Student: One arginine of the target, a bacterial enoyl-CoA hydratase/isomerase family protein, sits ringed by acidic side chains of the starting nanobody. What happens as that nanobody is mutated?

The target sequence is MPNYIYLLSELESGVLRLTLNRPERRNALNPDLVNELLYALELARADDAVQVVVITGAGRAFCAGGDFAQSAGAKRPESYDVPPRGGFVELNRALRDLGKPTIAMVNGHAMGGGFGLALACDLTIVSESAKLGTPEIDIGLFPMMIMPAIFRHITRKQGLKMILLGERLTARQALEYGCITEVVAPEALESRVAELALALTKKSSAVLRLGLQAYHQQQEMSFDDALPYLQEMLNRCLQTEDFREGISAFLQKREPQFKGR

The starting nanobody is QVQLQESGGGLVEAGGSLRLSCLGSGLTSRVYDVGWFRQAPGKEREFVASIDIKDGSTNYADSVKGRFTISRDNAKNTVYLQMSSLKPEDTAVYYCAGELPFPLDVWGQGTQVTVSS

Predicted structure:
Amino acid sequence: MPNYIYLLSELESGVLRLTLNRPERRNALNPDLVNELLYALELARADDAVQVVVITGAGRAFCAGGDFAQSAGAKRPESYDVPPRGGFVELNRALRDLGKPTIAMVNGHAMGGGFGLALACDLTIVSESAKLGTPEIDIGLFPMMIMPAIFRHITRKQGLKMILLGERLTARQALEYGCITEVVAPEALESRVAELALALTKKSSAVLRLGLQAYHQQQEMSFDDALPYLQEMLNRCLQTEDFREGISAFLQKREPQFKGR
Amino acid sequence: QVQLQESGGGLVEAGGSLRLSCLGSGLTSRVYDVGWFRQAPGKEREFVASIDIKDGSTNYADSVKGRFTISRDNAKNTVYLQMSSLKPEDTAVYYCAGELPFPLDVWGQGTQVTVSS
């Protein structure tokens, strides 16, 4: 287990929970926390015991965004053993390229880079009491790093209104905009995310990896270029042991036992 | 610059009521949320209630739901915590805090609430 300062990491039954742990600063993303997330995702990518990654915040907030006041001069203990991995650009790429499902368990307000982190996960489950938004304009910034995530989910008119005015969305508004998956009561959040994570652990990790790779790659292609690529990715799914197990289990009227290959 | 000041604390018998006030210059123009927190002796500070300054939406800790009401008067730069059906367990120093756009909070100095049995 790496010697994280700002991140908690717990693996149980195929589900890796990563908890942003700066509750006194509303889990703001300083350079060390971003780097710790990157390293944790690198380890999760390589560890076959990790089937699903859940990201959440400690305390009352999910994540308040980038911590620009502390970007310089952060002090590390001499025993610090997390190697440098990069910043926010690399973090967004790591989430895209993980090859395993990710769930944002949005336990409280998610702002700026914290909103971007929630959107970068494959599923985003939000407590009804949480707000999401881009307050950067109110301190003379603009939400540059999260624009790709925002405008893949939110229309230009609603996204620019939110950004230009520094508005915060309710969880219900974010759901209406199509940028989150579900809204749940605060007391039901952990159990709902656990239910979804457990369901994902029962799917083929080999097919999920191929499917997520195909999803991210094809969205940058033209329609006509995407189809031959997707045909090849389908053929790769058909060659997995898990596909054969899935068919066998269906014909035998039993639950499949996937092996991830 | 936002500065917060709590008032309205005191001694009250169980079952009684108190109203706390949080007054702050710039409270309604520079702060997104105002929350009340409390800290009993030997315990960690805990969340009590919060209100979104713009839309008035509220959140409450389970231990105070139905007994406490948070409200705002934006014209007076003031947030209130109306406490009723007070219990000895509600005894604490109560703080108001404002959430700023940057990941900093501004805190008041606190006001003592003591509920006698």
């Amino acid at each position: 287990m790496p010697n994280y300062i700002y991140l908690l990491s717990e693996l149980e039954s195929g589900v890796l929970r990563l908890t942003l742990n700066r509750p006194e600063r509303r889990n703001a993303l300083n350079p060390d926390l971003v780097n710790e997330l990157l390293y944790a995702l690198e380890l999760a990518r390589a560890d076959d015991a990790v089937q699903v990654v859940v990201i959440t915040g400690a305390g009352r907030a999910f994540c308040a965004g980038g911590d620009f006041a502390q970007s310089a001069g952060a002090k590390r203990p001499e025993s610090y053993d997390v190697p440098p991995r990069g910043g926010f650009v690399e973090l967004n790429r790591a989430l895209r390229d993980l090859g395993k499902p990710t769930i944002a368990m949005v336990n409280g307000h998610a702002m700026g880079g914290g909103f971007g982190l929630a959107l970068a996960c494959d599923l985003t489950i939000v407590s009804e009491s949480a707000k999401l938004g881009t307050p950067e304009i109110d301190i003379g910034l603009f939400p540059m790093m999260i624009m790709p995530a925002i405008f893949r989910h939110i229309t230009r008119k609603q996204g620019l209104k939110m950004i230009l005015l520094g508005e915060r969305l309710t969880a219900r508004q974010a759901l209406e905009y199509g940028c989150i998956t579900e809204v749940v009561a605060p007391e039901a959040l952990e159990s709902r995310v656990a239910e979804l994570a457990l369901a994902l652990t029962k799917k083929s990790s080999a097919v999920l990896r191929l499917g997520l790779q195909a999803y991210h790659q094809q969205q940058e292609m033209s329609f006509d270029d995407a189809l031959p690529y997707l045909q090849e990715m389908l053929n790769r799914c058909l060659q997995t042991e898990d596909f054969r197990e899935g068919i066998s289990a269906f014909l035998q009227k039993r639950e499949p036992q996937f092996k991830g290959r | 610059q936002v500065q917060l000041q709590e008032s309205g604390g005191g001694l009250v018998e169980a079952g009684g009521s108190l109203r706390l006030s949080c007054l702050g210059s710039g409270l309604t123009s520079r702060v997104y949320d105002v929350g009340w927190f409390r800290q009993a002796p030997g315990k960690e500070r805990e969340f009590v209630a919060s209100i979104d300054i713009k839309d008035g939406s509220t959140n409450y800790a389970d231990s105070v739901k139905g007994r406490f009401t948070i409200s705002r008067d934006n014209a007076k730069n003031t947030v209130y915590l109306q406490m009723s059906s007070l219990k000895p367990e509600d005894t604490a120093v109560y703080y108001c805090a404002g959430e700023l756009p940057f990941p900093l909070d501004v805190w008041g100095q606190g006001t003592q609430v003591t509920v006698s049995s």

Tutor: All structures and outcomes here are computed, not measured. That arginine is Arg168, numbering sequentially along each chain, with no antibody scheme. Each mutant is built on and compared with the incumbent, the best design so far.

Student: Take p.Tyr32Glu, p.Leu104Pro and p.Asp105Ser together. In CDR1, Tyr32 packs against target Pro135 and Arg168 and hydrogen-bonds to Asp138. In CDR3, Leu104's backbone and Asp105's carboxylate hold target Arg26.

Tutor: The predicted effect is negative. Glu32 pairs with Arg168 but lies near the like-charged Asp138, while Pro104 and Ser105 only graze the target. Repulsion and a looser hold on Arg26 may both contribute.

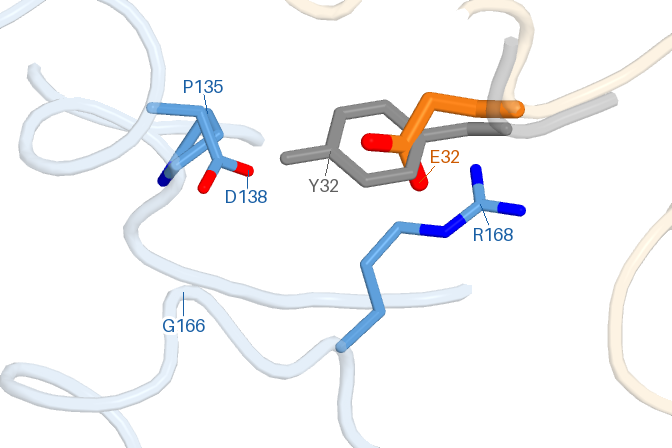
The p.Tyr32Glu site near target Pro135, Asp138 and Arg168, with the old side chain gray, the new one orange and target residues blue. Only one of the repeated predictions is pictured each time, with dashes for its possible hydrogen bonds; the text goes by what most predictions agree on, which may be fewer bonds.

Student: What about p.Asp33Ala? This CDR1 aspartate hydrogen-bonds to target His109 and forms a salt bridge with Arg168.

Tutor: It is predicted to weaken binding greatly, and no reliable pose emerges. A methyl group can make neither interaction, so the carboxylate is probably an anchor.

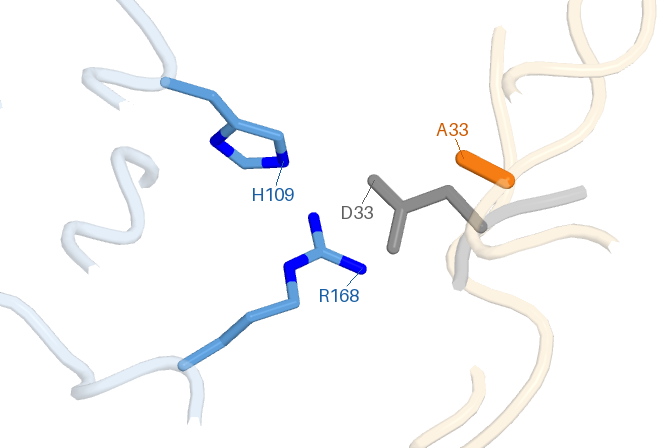
Close-up of p.Asp33Ala with target His109 and Arg168.

Student: And p.Leu104Glu alone, where the leucine's backbone hydrogen-bonds to target Arg26?

Tutor: That is predicted to be helpful, and it becomes the incumbent. Glu104 forms a salt bridge with target Arg25. The added charge pairing apparently outweighs losing that backbone bond and the binder's Phe102 contact with target Ala69.

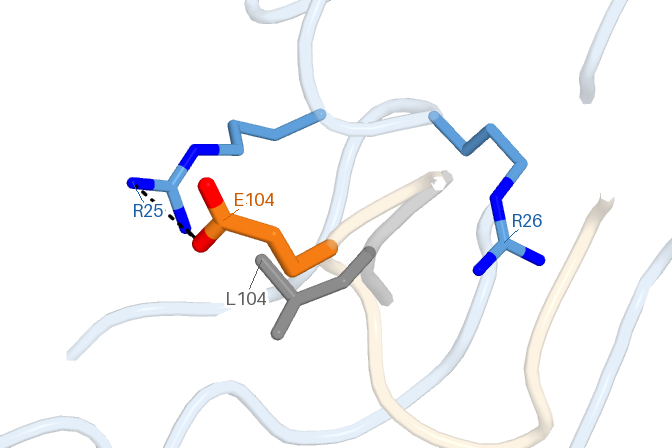
Close-up of p.Leu104Glu with target Arg25 and Arg26.

Student: Consider p.Tyr32Met with p.Asp52Gln. Tyr32 touches target Pro135, Asp138 and Arg168, and Asp52 in CDR2 bridges target Lys131 and Arg168.

Tutor: The mutant scores far below the incumbent and cannot be placed with confidence. Methionine lacks the hydroxyl and glutamine the charge; either loss could matter.

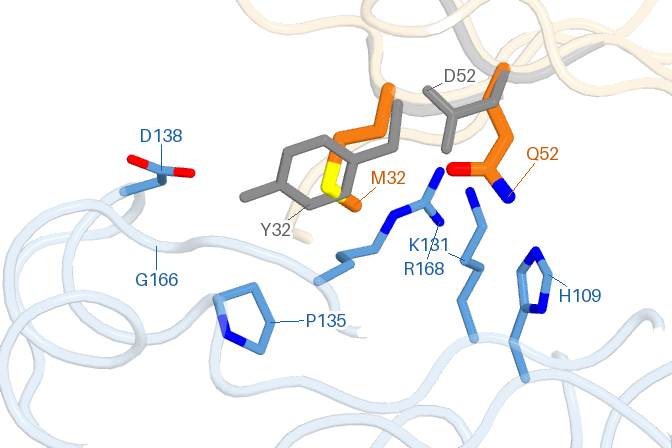
The mutations p.Tyr32Met and p.Asp52Gln, laid onto the earlier design's pose, near target Lys131, Pro135, Asp138 and Arg168.

Student: How do p.Asp33Val and p.Asp52Phe fare? Both aspartates pair with target Arg168, and they also reach His109 and Lys131, respectively.

Tutor: They are predicted to be very harmful, leaving no trustworthy pose. Hydrophobic side chains would presumably crowd these basic residues without balancing their charge.

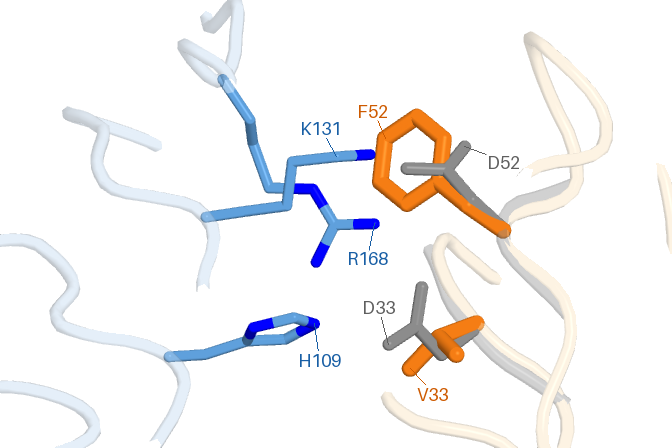
The mutations p.Asp52Phe and p.Asp33Val, laid onto the earlier design's pose, near target His109, Lys131 and Arg168.

Student: Suppose we take p.Ser57Tyr and p.Asp105Phe. Ser57 in CDR2 hydrogen-bonds to target Lys131, and Asp105 pairs with Arg26.

Tutor: The predicted effect is strongly negative. Tyr57 rests against target Ser129 and Lys131 and hydrogen-bonds to Glu128's backbone, while Phe105 lies against Arg26. Framework Phe37 loses target Arg60. The rings may be too bulky, but neither can be blamed alone.

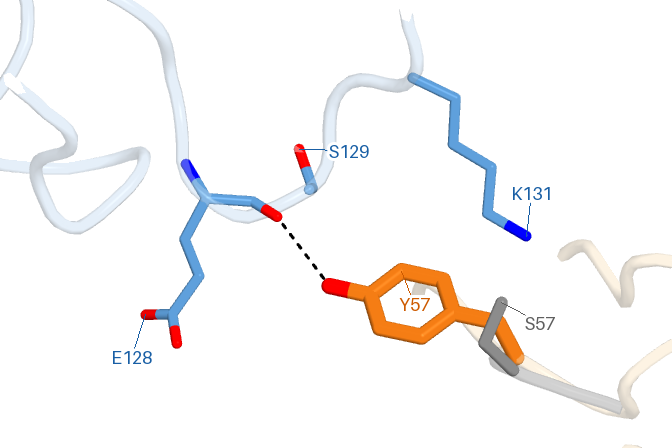
Close-up of p.Ser57Tyr with target Glu128, Ser129 and Lys131.

Student: What of p.Asp52Arg with p.Pro103Lys? Asp52 bridges target Lys131 and Arg168, and Pro103 in CDR3 sits against target Ala28 and Asp67.

Tutor: This pair is predicted to weaken binding sharply, and its placement is uncertain. Arg52 would face positive charges, and Lys103 would bring another near target Arg25 and Arg26, so repulsion is plausible.

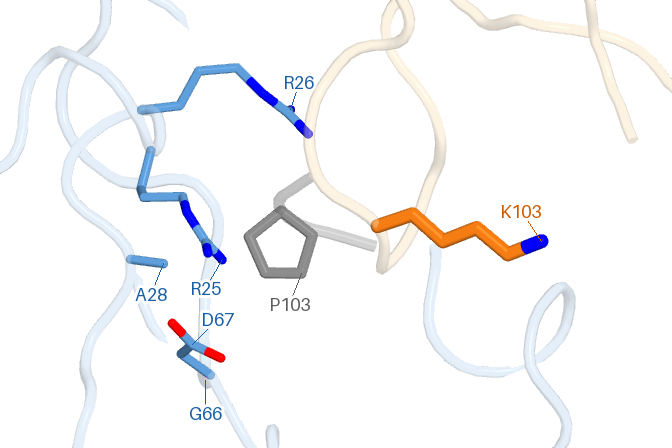
The mutation p.Pro103Lys, laid onto the earlier design's pose, near target Arg25, Arg26, Ala28 and Asp67.

Student: Then p.Asp33Gly and p.Ser57Gly? The old residues engage target His109 and Arg168, and Lys131, respectively.

Tutor: They score far below the incumbent. Gly33 only brushes Arg168, and Gly57 makes no lasting contact. Given the alanine result, losing the acid at 33 could be enough to explain this.

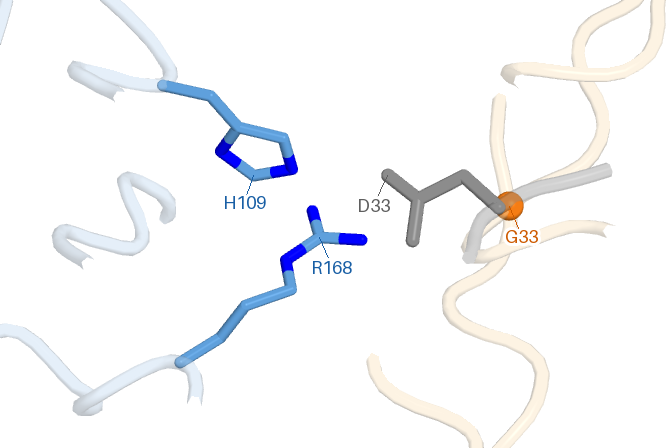
Close-up of p.Asp33Gly with target His109 and Arg168.

Student: How about p.Asp52Pro and p.Asp55Thr? Both CDR2 aspartates pair with target Lys131, and Asp52 also with Arg168.

Tutor: The predicted effect is severely negative, without a dependable pose. Lys131 would lose its acidic partners, and proline might also distort the loop.

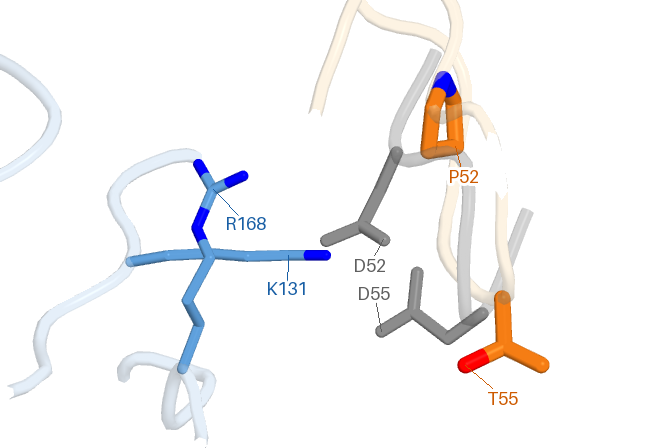
Close-up of p.Asp52Pro and p.Asp55Thr with target Lys131 and Arg168.

Student: Now take p.Thr28Ile, p.Asp33Glu and p.Phe102Leu. Thr28 in CDR1 has no stable contact, and Asp33 holds target His109 and Arg168. Phe102 in CDR3 leans on target Ile139 and bonds to Arg26 through its backbone.

Tutor: Together they are predicted to strengthen binding, and all are carried forward. Glu33 keeps the aspartate's interactions, Leu102 still meets Ile139, and Ile28 makes no lasting contact. Position 33 thus seems to accept either acid, but the contacts don't explain the gain.

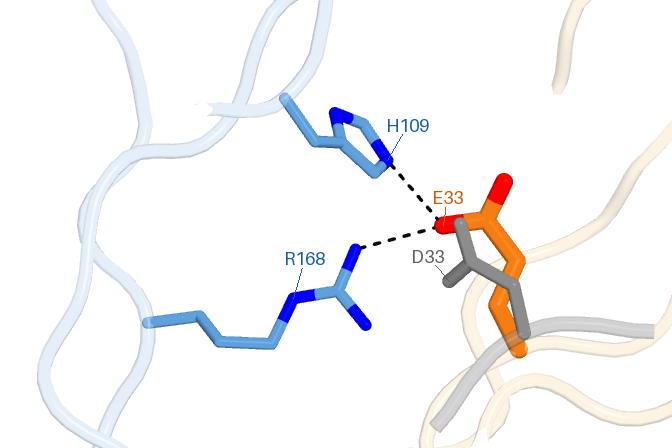
Close-up of p.Asp33Glu with target His109 and Arg168.

Student: What happens with p.Tyr32Leu, p.Pro101Tyr and p.Pro103Asp? Tyr32 touches target Pro135, Asp138 and Arg168. In CDR3, Pro101 meets Asp138 and Ile139, and Pro103 meets target Arg25, Ala28 and Asp67.

Tutor: The combination is predicted to be very harmful. The nanobody shifts as Tyr101 reaches target Met111, Pro135, Glu136 and Ile139. Leu32 and Asp103 make backbone hydrogen bonds to Arg168 and Arg26, respectively. Despite new contacts from the binder's Lys54, its Glu99 loses Arg168 and Leu102 loses Ile139. The prolines may have held CDR3 in shape.

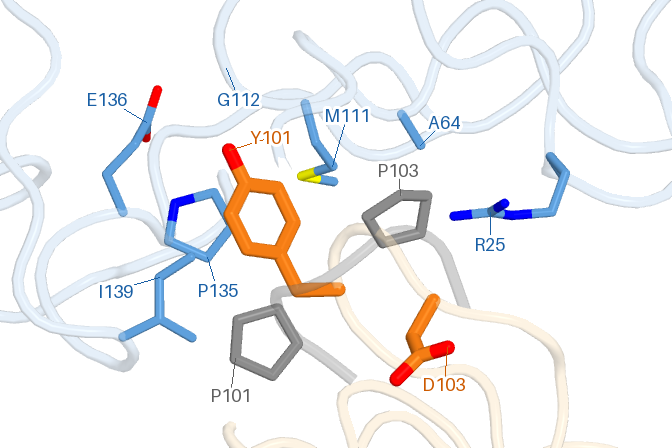
Close-up of p.Pro101Tyr and p.Pro103Asp with target Arg25, Met111, Pro135, Glu136 and Ile139.

Student: And p.Asp52Gly, p.Lys54Arg and p.Pro103Tyr? Asp52 bridges target Lys131 and Arg168, Lys54 in CDR2 skims Glu167, and Pro103 contacts Arg25, Ala28 and Asp67.

Tutor: This mutant scores far below the incumbent. The pose moves, Gly52 loses its hold, and Arg54 scarcely reaches the target. Tyr103 spreads over target Arg26, Ala28, Ala64, Gly66 and Asp67, but that packing probably cannot replace the salt bridges.

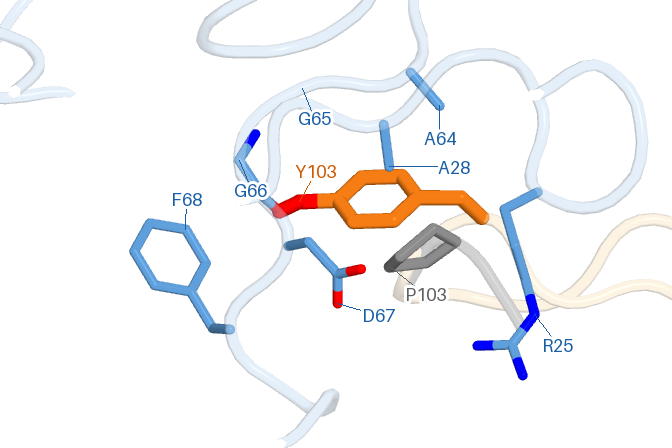
Close-up of p.Pro103Tyr with target Arg25, Ala28, Ala64, Gly66 and Asp67.

Student: Consider p.Glu99Asp, p.Pro101Leu and p.Pro103Tyr. Glu99 in CDR3 bridges target Arg26 and Arg168. Pro101 touches Asp138 and Ile139, and Pro103 touches Arg25, Ala28 and Asp67.

Tutor: A large weakening of binding is predicted. Asp99 keeps Arg26 but misses Arg168, likely because it is shorter. Leu101 retains the proline's partners, Tyr103 meets target Ala28 and Ala64, and the binder's Glu104 lets go of Arg25, suggesting a disturbed loop.

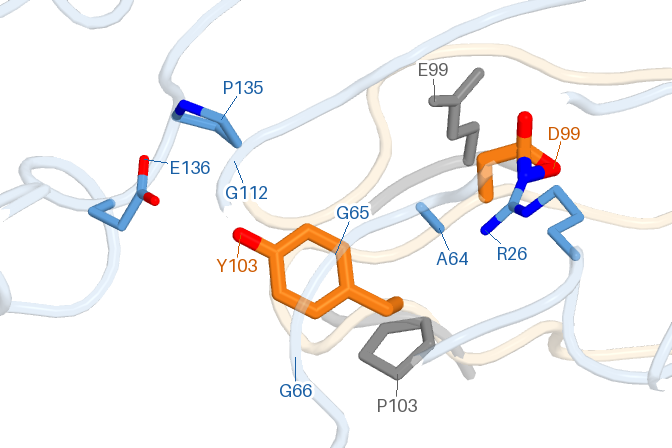
Close-up of p.Pro103Tyr and p.Glu99Asp with target Arg26, Ala64 and Gly66.

Student: What about p.Glu99Asp with p.Leu102Ser and p.Glu104Met? The old residues hold target Arg26 and Arg168, Ile139, and Arg25, respectively.

Tutor: Their predicted effect is strongly negative. Asp99 again pairs only with Arg26, Ser102 makes a backbone bond to Arg26 but leaves Ile139, and Met104 gives up the Arg25 salt bridge. The losses may add up.

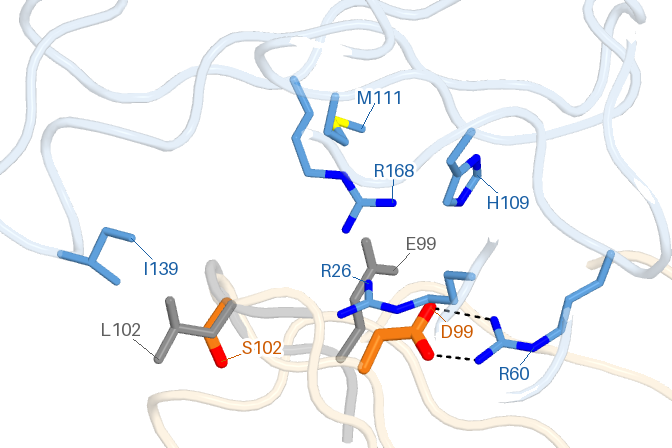
Close-up of p.Glu99Asp and p.Leu102Ser with target Arg26, Ile139 and Arg168.

Student: How do p.Leu100Thr and p.Asp105Leu fare? In CDR3, Leu100 grazes target Arg26, and Asp105 forms a salt bridge with it.

Tutor: The pair scores above the incumbent and replaces it. Leu105 lies against Arg26, which gains hydrogen bonds to the backbones of Thr100 and Pro103. Pro101 trades target Asp138 for Pro135. Perhaps the loop wraps the arginine better while Glu99 still balances its charge, though neither mutation is isolated.

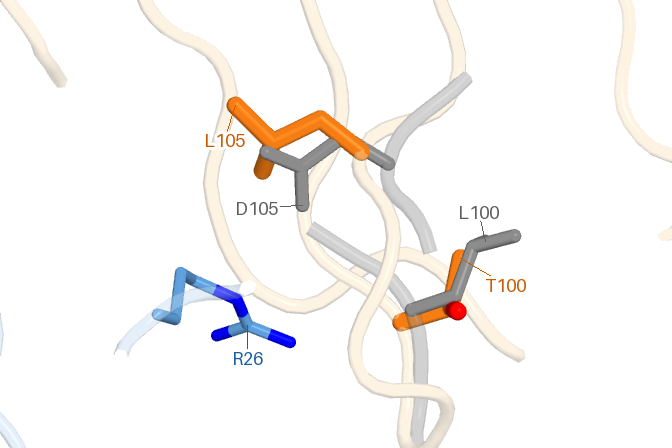
Close-up of p.Leu100Thr and p.Asp105Leu with target Arg26.

Student: And p.Asn59Leu, a CDR2 position in faint contact with target Ser129?

Tutor: It is predicted to be harmless, scoring about level, so the incumbent stays. Leu59 settles against Ser129, but a small polar neighbor probably offers a leucine little.

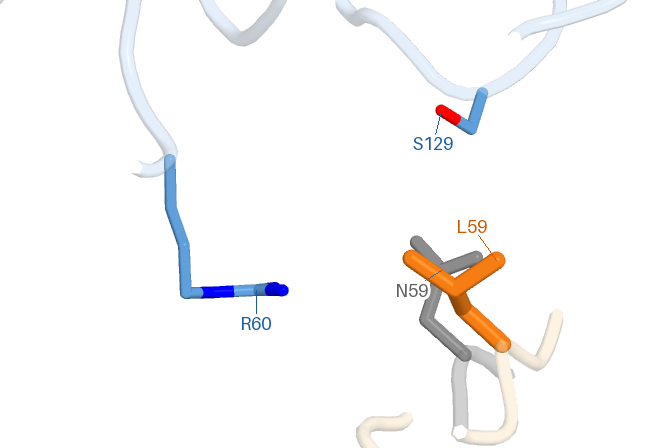
Close-up of p.Asn59Leu with target Arg60 and Ser129.

Student: What about p.Asp52Tyr with p.Leu102Ser? Asp52 bridges target Lys131 and Arg168, while Leu102 touches Ile139 and makes a backbone bond to Arg26.

Tutor: That is predicted to be very harmful, and no convincing pose remains. Losing both a charged anchor and a hydrophobic contact is the likely cause.

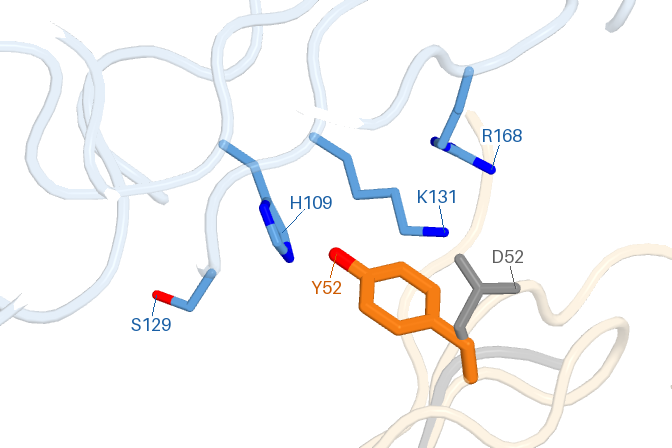
Close-up of p.Asp52Tyr with target His109, Lys131 and Arg168.

Student: Which design comes out best?

Tutor: The one carrying p.Thr28Ile, p.Asp33Glu, p.Leu100Thr, p.Phe102Leu, p.Leu104Glu and p.Asp105Leu. It scores far above the start, with a confidently predicted interface.

Its sequence is QVQLQESGGGLVEAGGSLRLSCLGSGLISRVYEVGWFRQAPGKEREFVASIDIKDGSTNYADSVKGRFTISRDNAKNTVYLQMSSLKPEDTAVYYCAGETPLPELVWGQGTQVTVSS

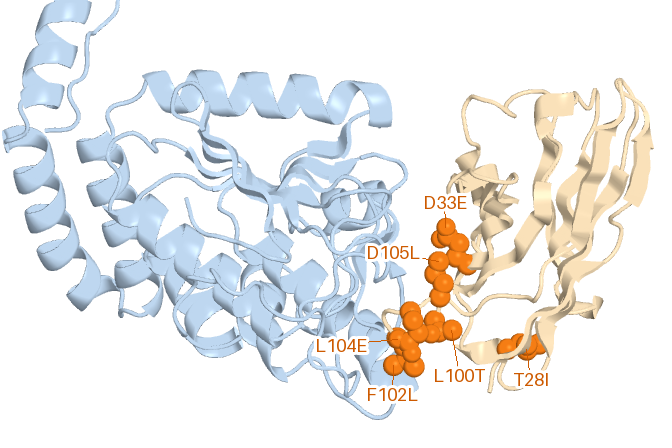
The final complex, with the target pale blue, the binder pale orange and side chains that differ from the start as orange spheres.

Student: So what does this target want from a binder?

Tutor: The predictions favor well-placed acids against its basic residues: a carboxylate at 33 for target His109 and Arg168, Asp52 for Lys131 and Arg168, Glu99 long enough to span Arg26 and Arg168, and Glu104 for Arg25. The binder's Asp55 and Ser57 support Lys131, and Tyr32 fits against Pro135 and Asp138. In CDR3, they favor prolines at 101 and 103, a hydrophobic residue at 102 for target Ile139, and Thr100 with Leu105 around Arg26, where an acid at 105 is dispensable.

They argue against removing the acid at 33 or 52, shortening Glu99, placing an acid beside target Asp138, or swapping the CDR3 prolines for larger residues. Apart from positions 33 and 104, those lessons rest on combined mutations, so each is tentative.